Editing an antibody Fv against a Planctomycetaceae HTH HARE-type domain-containing protein

The starting design was an antibody Fv that sat against a helix and the neighbouring strands and loops of its target, an HTH HARE-type domain-containing protein from Planctomycetaceae. Every structure and binding effect described here was predicted by computation, and none was measured.

Target sequence: MSEAAENLSVAELQQMLKKQQSRMNQLQKRRERLIEQIQEIDTEIAEISGGGETGNVRFRNSQSLEEVICDVLAKNKKGLGLAELTAAVEKTGYQSGSNNFKNVVYQNVYKSEHVTRDEKTGKYVLA

Starting design: VH: QVQLVQSGAEVKKPGASVKVSCKASGYNIKDRKMHWVRQAPGQGLEWMGYINPYKGKTKYNEKFKGKATMTSDTSASTAYMELSSLRSDDTAVYYCARDNPGSYSLGYWGQGTTVTVSS VL: DIVMTQSPSTLSASVGDRVTITCKASQSISDQLAWYQQKPGKAPKLLISDASKLQSGVPSRFSGSGSGTEFTLTISSLQPDDFATYFCQQAYRVTVTFGQGTKLEIK

HC and LC denote the binder's heavy and light chains, and numbering runs sequentially along each chain rather than following an antibody scheme.

Much of the interface gathered around target Tyr110. It formed hydrogen bonds with the backbone of HC Lys30, Arg32 and Lys33 and with the side chain of HC Asn52, while HC Tyr54 lay against it and target Lys111. Nearby, HC Asp31 reached target Gln107 and Lys111, and HC Lys55 engaged target Tyr110 through Ser112. Further along, HC Tyr104 and LC Val94 met target Arg117, HC Lys59 formed a salt bridge with target Glu119, and LC Arg93 held target Lys120.

1. The first round tried HC p.Asp31Tyr in CDR-H1. The aspartate had a salt bridge with target Lys111, and its backbone hydrogen-bonded to target Gln107. The edit was predicted to weaken binding, so the starting design remained the running best. The variant could not be placed reliably on the target, leaving its contacts unknown. Removing a negative charge opposite a lysine was a plausible cause, as was the added bulk.

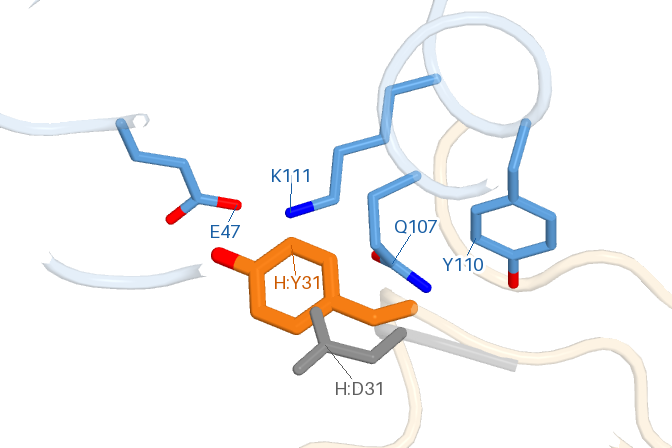
HC p.Asp31Tyr laid onto the earlier pose near target Gln107, Tyr110 and Lys111, with the old side chain gray, the new one orange and target residues blue. The close-ups each come from a single predicted structure, whose polar contacts are dashed; some don't hold up in repeat predictions, and the text doesn't count them.

2. Next came HC p.Lys33Tyr, also in CDR-H1, where the lysine lay against target Tyr110 and hydrogen-bonded to it through its own backbone. The modelled interface improved, and the variant became the running best. The new tyrosine rested on target Tyr110 without that hydrogen bond. A rigid aromatic side chain may have made a better neighbour for the target ring than a flexible, charged one.

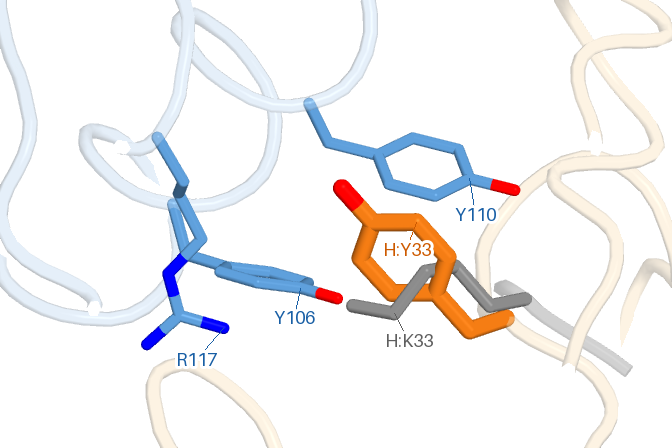
HC p.Lys33Tyr with target Tyr106, Tyr110 and Arg117.

3. HC p.Met34Ile changed the adjacent CDR-H1 residue, which had no consistent contact with the target. It was predicted to be harmless but brought no gain, and it was not kept. Isoleucine made no lasting contact either. This position usually points into the antibody core, where one hydrophobic residue can often replace another.

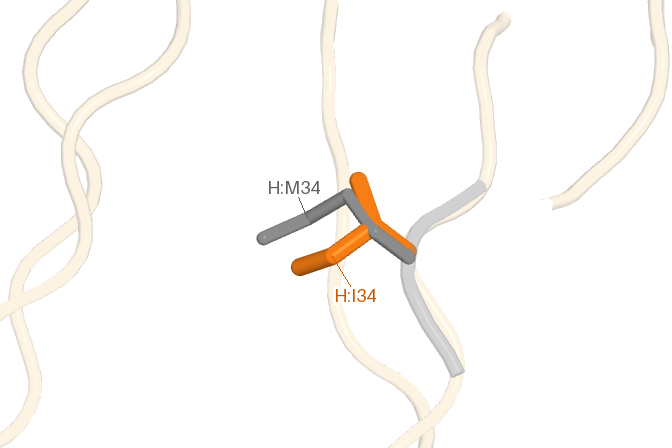
HC p.Met34Ile, with the old binder laid onto the new pose and no target residue close enough to draw.

4. HC p.Tyr33Val replaced the ring resting on target Tyr110 with a short, branched side chain. The modelled interface deteriorated, and tyrosine stayed. No trustworthy pose emerged, so it could only be inferred that valine lacked the reach or chemistry to stand in for tyrosine.

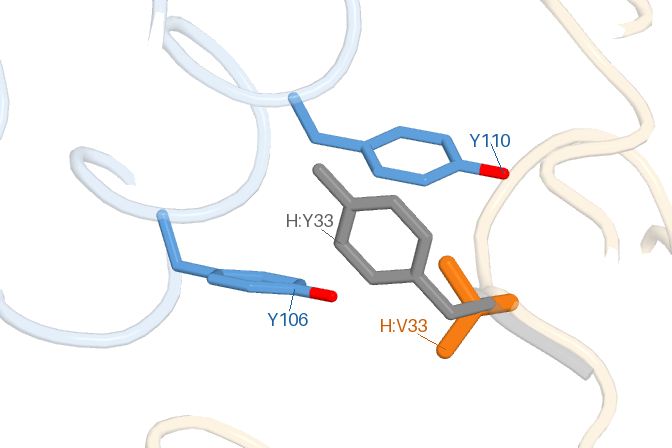
HC p.Tyr33Val with target Tyr106 and Tyr110.

5. In CDR-H3, HC p.Tyr104His altered a residue that leaned on Arg117 in a target strand. This was predicted to strengthen binding and was carried forward with HC Tyr33. Histidine leaned on the same arginine, so the contacts did not explain the gain. A smaller, polar ring may simply have fitted the space better.

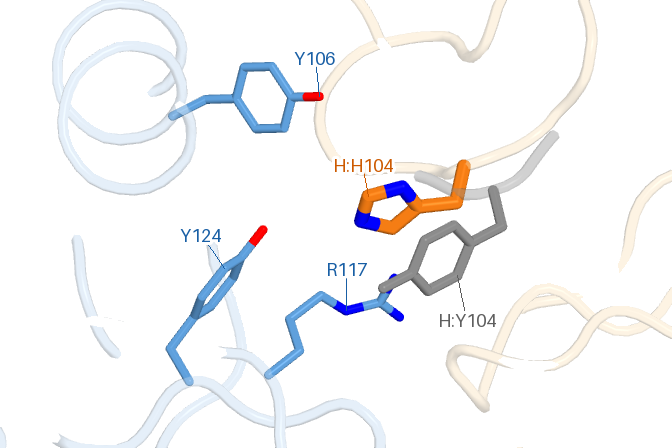
HC p.Tyr104His with target Tyr106, Arg117 and Tyr124, the old binder laid onto the new pose.

6. HC p.Tyr33Asp put an acid in place of the CDR-H1 ring beside target Tyr110. The edit was predicted to be harmful and was dropped. Aspartate hydrogen-bonded to target Tyr110 through its backbone, as the original lysine had, but the packing was gone. That suggested the side chain's fit mattered more here than the backbone bond.

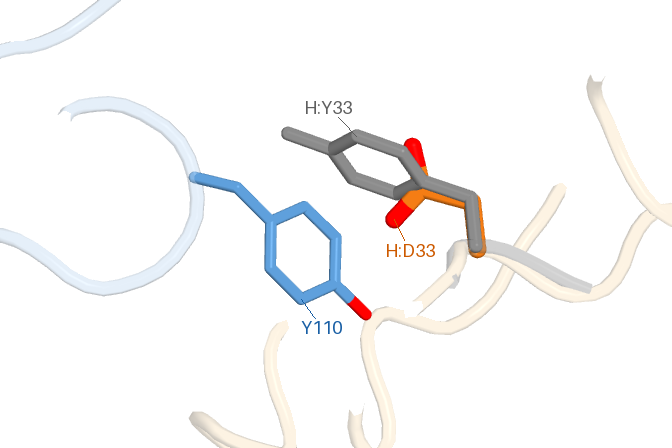
HC p.Tyr33Asp with target Tyr110, the old binder laid onto the new pose.

7. LC p.Val94Asn changed a CDR-L3 valine that sat against target Arg117. Predicted binding weakened, and the running best kept its valine. Asparagine still sat against the arginine, but HC His104 lost its own contact with that residue. The hydrophobic valine may have helped position the arginine where both chains could reach it.

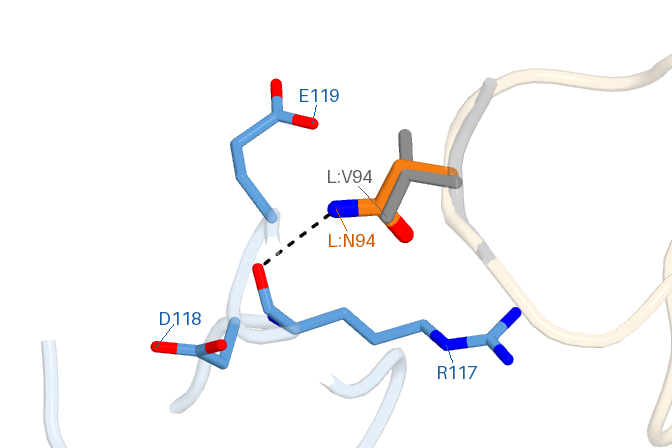
LC p.Val94Asn with target Arg117, Asp118 and Glu119, the old binder laid onto the new pose.

8. LC p.Arg93Ser shortened the neighbouring CDR-L3 residue, which lay along Lys120 in a target loop and hydrogen-bonded to that lysine's backbone. Predicted binding was about the same, and the edit was not adopted. Serine only grazed target Arg117, Glu119, Lys120 and Gly122. The binder arginine's contacts apparently contributed little overall, perhaps because ordering such a long side chain offset their benefit.

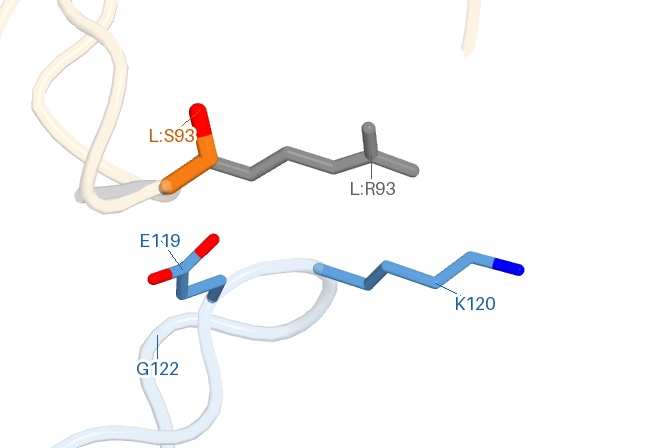
LC p.Arg93Ser with target Glu119, Lys120 and Gly122, the old binder laid onto the new pose.

9. LC p.Tyr92Lys followed, again in CDR-L3. The tyrosine touched target Thr121, and its backbone hydrogen-bonded to target Arg117. The edit was predicted to be helpful and joined HC Tyr33 and His104 in the running best. Lysine kept the backbone bond, gave up the threonine contact and gained no new partner, so the contacts left the improvement unexplained. Shedding the ring may have let the loop settle more comfortably.

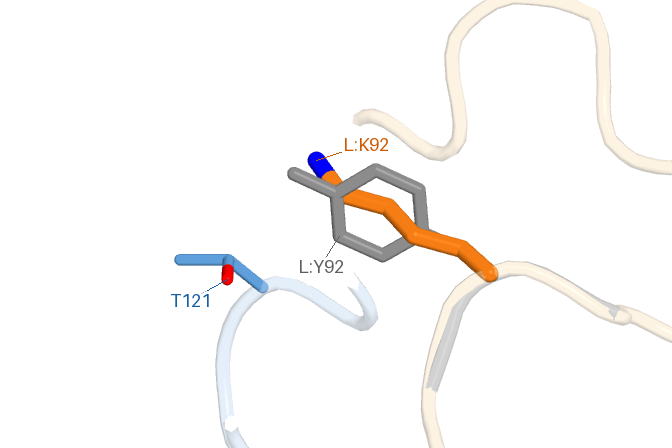
LC p.Tyr92Lys with target Thr121, the old binder laid onto the new pose.

10. HC p.His104Phe exchanged the CDR-H3 ring on target Arg117 for a nonpolar one. The modelled interface deteriorated, and histidine was retained. Phenylalanine still met the arginine, but the backbone bond from LC Lys92 to that residue disappeared. With both tyrosine and phenylalanine faring worse than histidine, the likely preference was for a compact, polar ring.

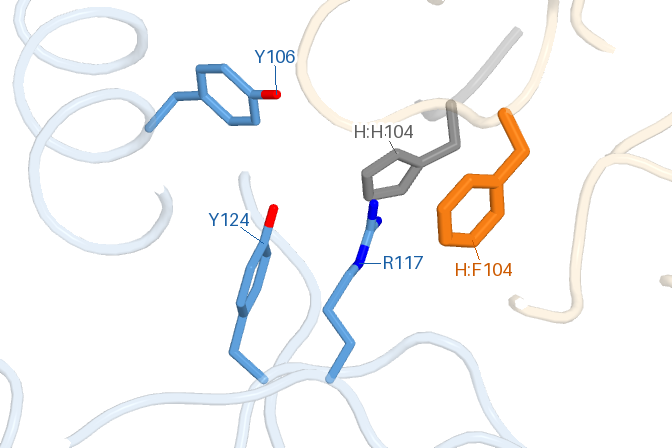
HC p.His104Phe with target Tyr106, Arg117 and Tyr124.

11. HC p.Ser103Asn edited a CDR-H3 serine with no regular partner on the target. The modelled interface was essentially unchanged, and serine stayed. Asparagine found no partner either, which probably explained why the polar swap was tolerated.

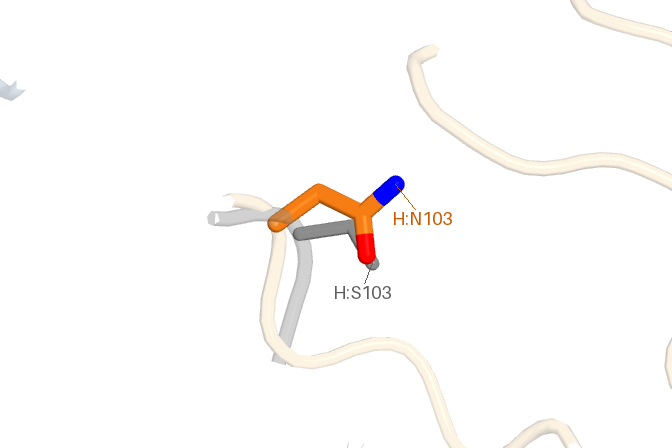
HC p.Ser103Asn, with no target residue near enough to draw.

12. LC p.Ile29Val trimmed a CDR-L1 residue that made no persistent target contact. It was predicted to be neutral, and the running best stood. Valine likewise stayed out of the interface, and the loss of a methyl group presumably left the loop much as it was.

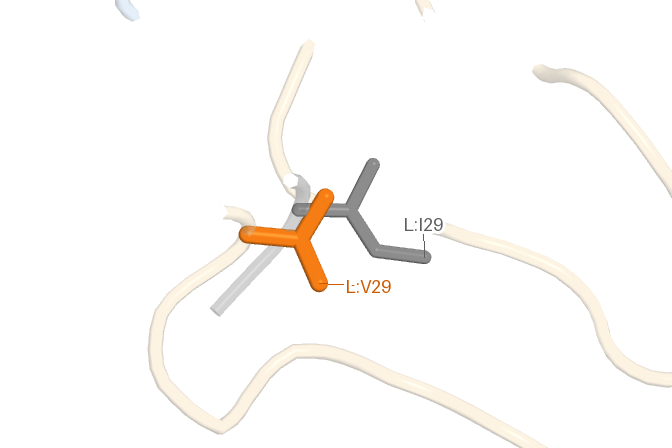
LC p.Ile29Val, with no target residue within drawing range.

13. LC p.Ala91Val enlarged a CDR-L3 alanine that just brushed target Arg117. Binding was predicted to be neither stronger nor weaker, so alanine remained. Valine made the same glancing contact, suggesting that there was room for the extra bulk but little for it to engage.

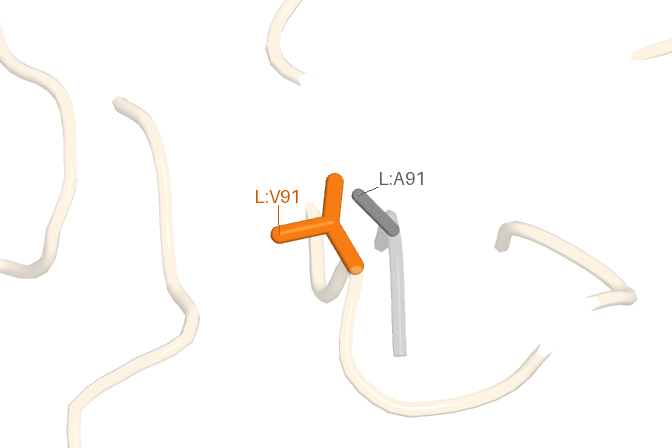
LC p.Ala91Val, with no target residue close enough to show.

14. HC p.Tyr33Phe removed only the hydroxyl from the ring lying on target Tyr110. This was predicted to weaken binding greatly, and the edit was discarded. Phenylalanine still lay on the target ring, so the contacts did not account for the drop. The comparison pointed to a role for the hydroxyl, although no hydrogen-bond partner for it was identified. An aromatic ring alone was evidently insufficient.

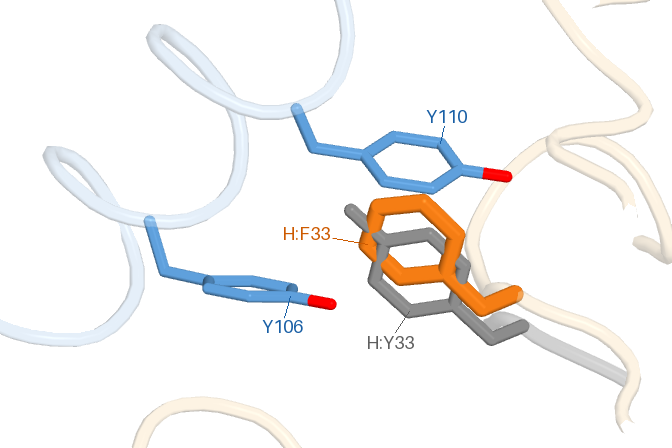
HC p.Tyr33Phe with target Tyr106 and Tyr110.

15. HC p.Lys55Ser shortened a CDR-H2 lysine that ran along target Lys111 and Ser112 and hydrogen-bonded to the latter's backbone. The modelled interface deteriorated sharply, and lysine was kept. The variant had no dependable pose from which to read contacts. Serine was probably too short to reach the end of the target helix, where exposed backbone carbonyls tend to suit a positive charge.

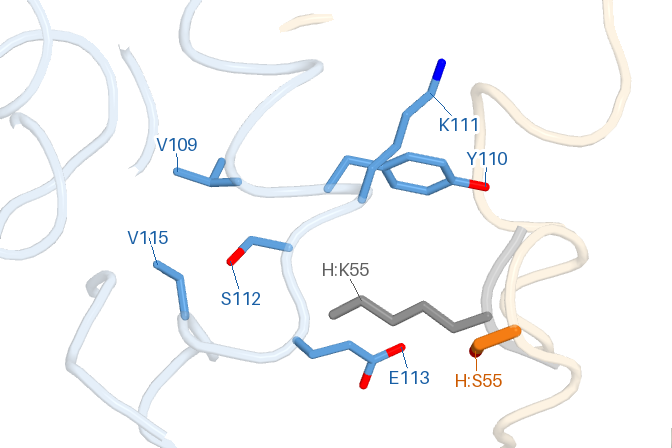
HC p.Lys55Ser laid onto the earlier pose near target Tyr110, Lys111, Ser112 and Glu113.

The overall best design was HC p.Lys33Tyr + HC p.Tyr104His + LC p.Tyr92Lys. It was predicted to bind far better than the start, with moderate confidence in the modelled interface.

Final design: VH: QVQLVQSGAEVKKPGASVKVSCKASGYNIKDRYMHWVRQAPGQGLEWMGYINPYKGKTKYNEKFKGKATMTSDTSASTAYMELSSLRSDDTAVYYCARDNPGSHSLGYWGQGTTVTVSS VL: DIVMTQSPSTLSASVGDRVTITCKASQSISDQLAWYQQKPGKAPKLLISDASKLQSGVPSRFSGSGSGTEFTLTISSLQPDDFATYFCQQAKRVTVTFGQGTKLEIK

Some unedited residues had also changed partners. HC Lys57 now formed a salt bridge with target Glu113, HC Pro101 rested on target Tyr106, and LC Val94 touched target Glu119 as well as Arg117. HC Asp31 kept its backbone bond to target Gln107 but no longer had its salt bridge.

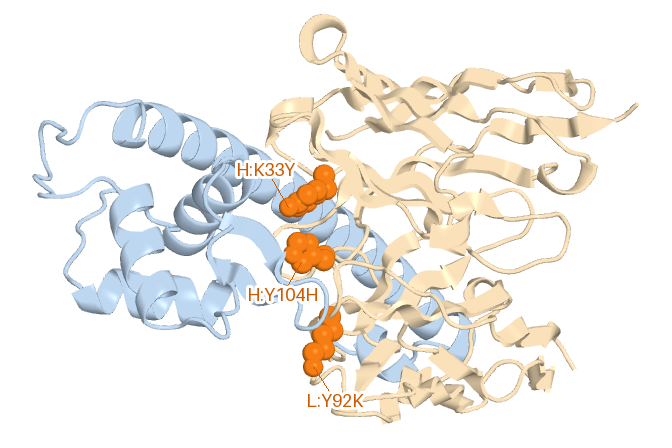
The whole final complex, with the target pale blue, the binder pale orange and the side chains that differ from the start as orange spheres.

The predictions favored a binder that surrounded target Tyr110 with CDR-H1 and CDR-H2 and approached target Arg117 from both chains. Around the target tyrosine, they preferred tyrosine at HC 33, hydroxyl included, over lysine, valine, aspartate or phenylalanine. They also preferred a small acid to a bulky ring at HC 31, and a long, basic lysine to serine at HC 55. HC Asn52 and Tyr54 on this patch, and HC Lys57 and Lys59 opposite the target glutamates, made contacts whose importance went untested.

Around target Arg117, the predictions favored a compact histidine at HC 104, hydrophobic valine over asparagine at LC 94, and lysine over tyrosine at LC 92. The edits tried at HC 34 and 103 and at LC 29, 91 and 93 made little difference. The predictions argued most strongly against removing the HC Tyr33 hydroxyl or cutting HC Lys55 back to serine, and also against edits that kept their own contact with target Arg117 while costing the other chain one of its own.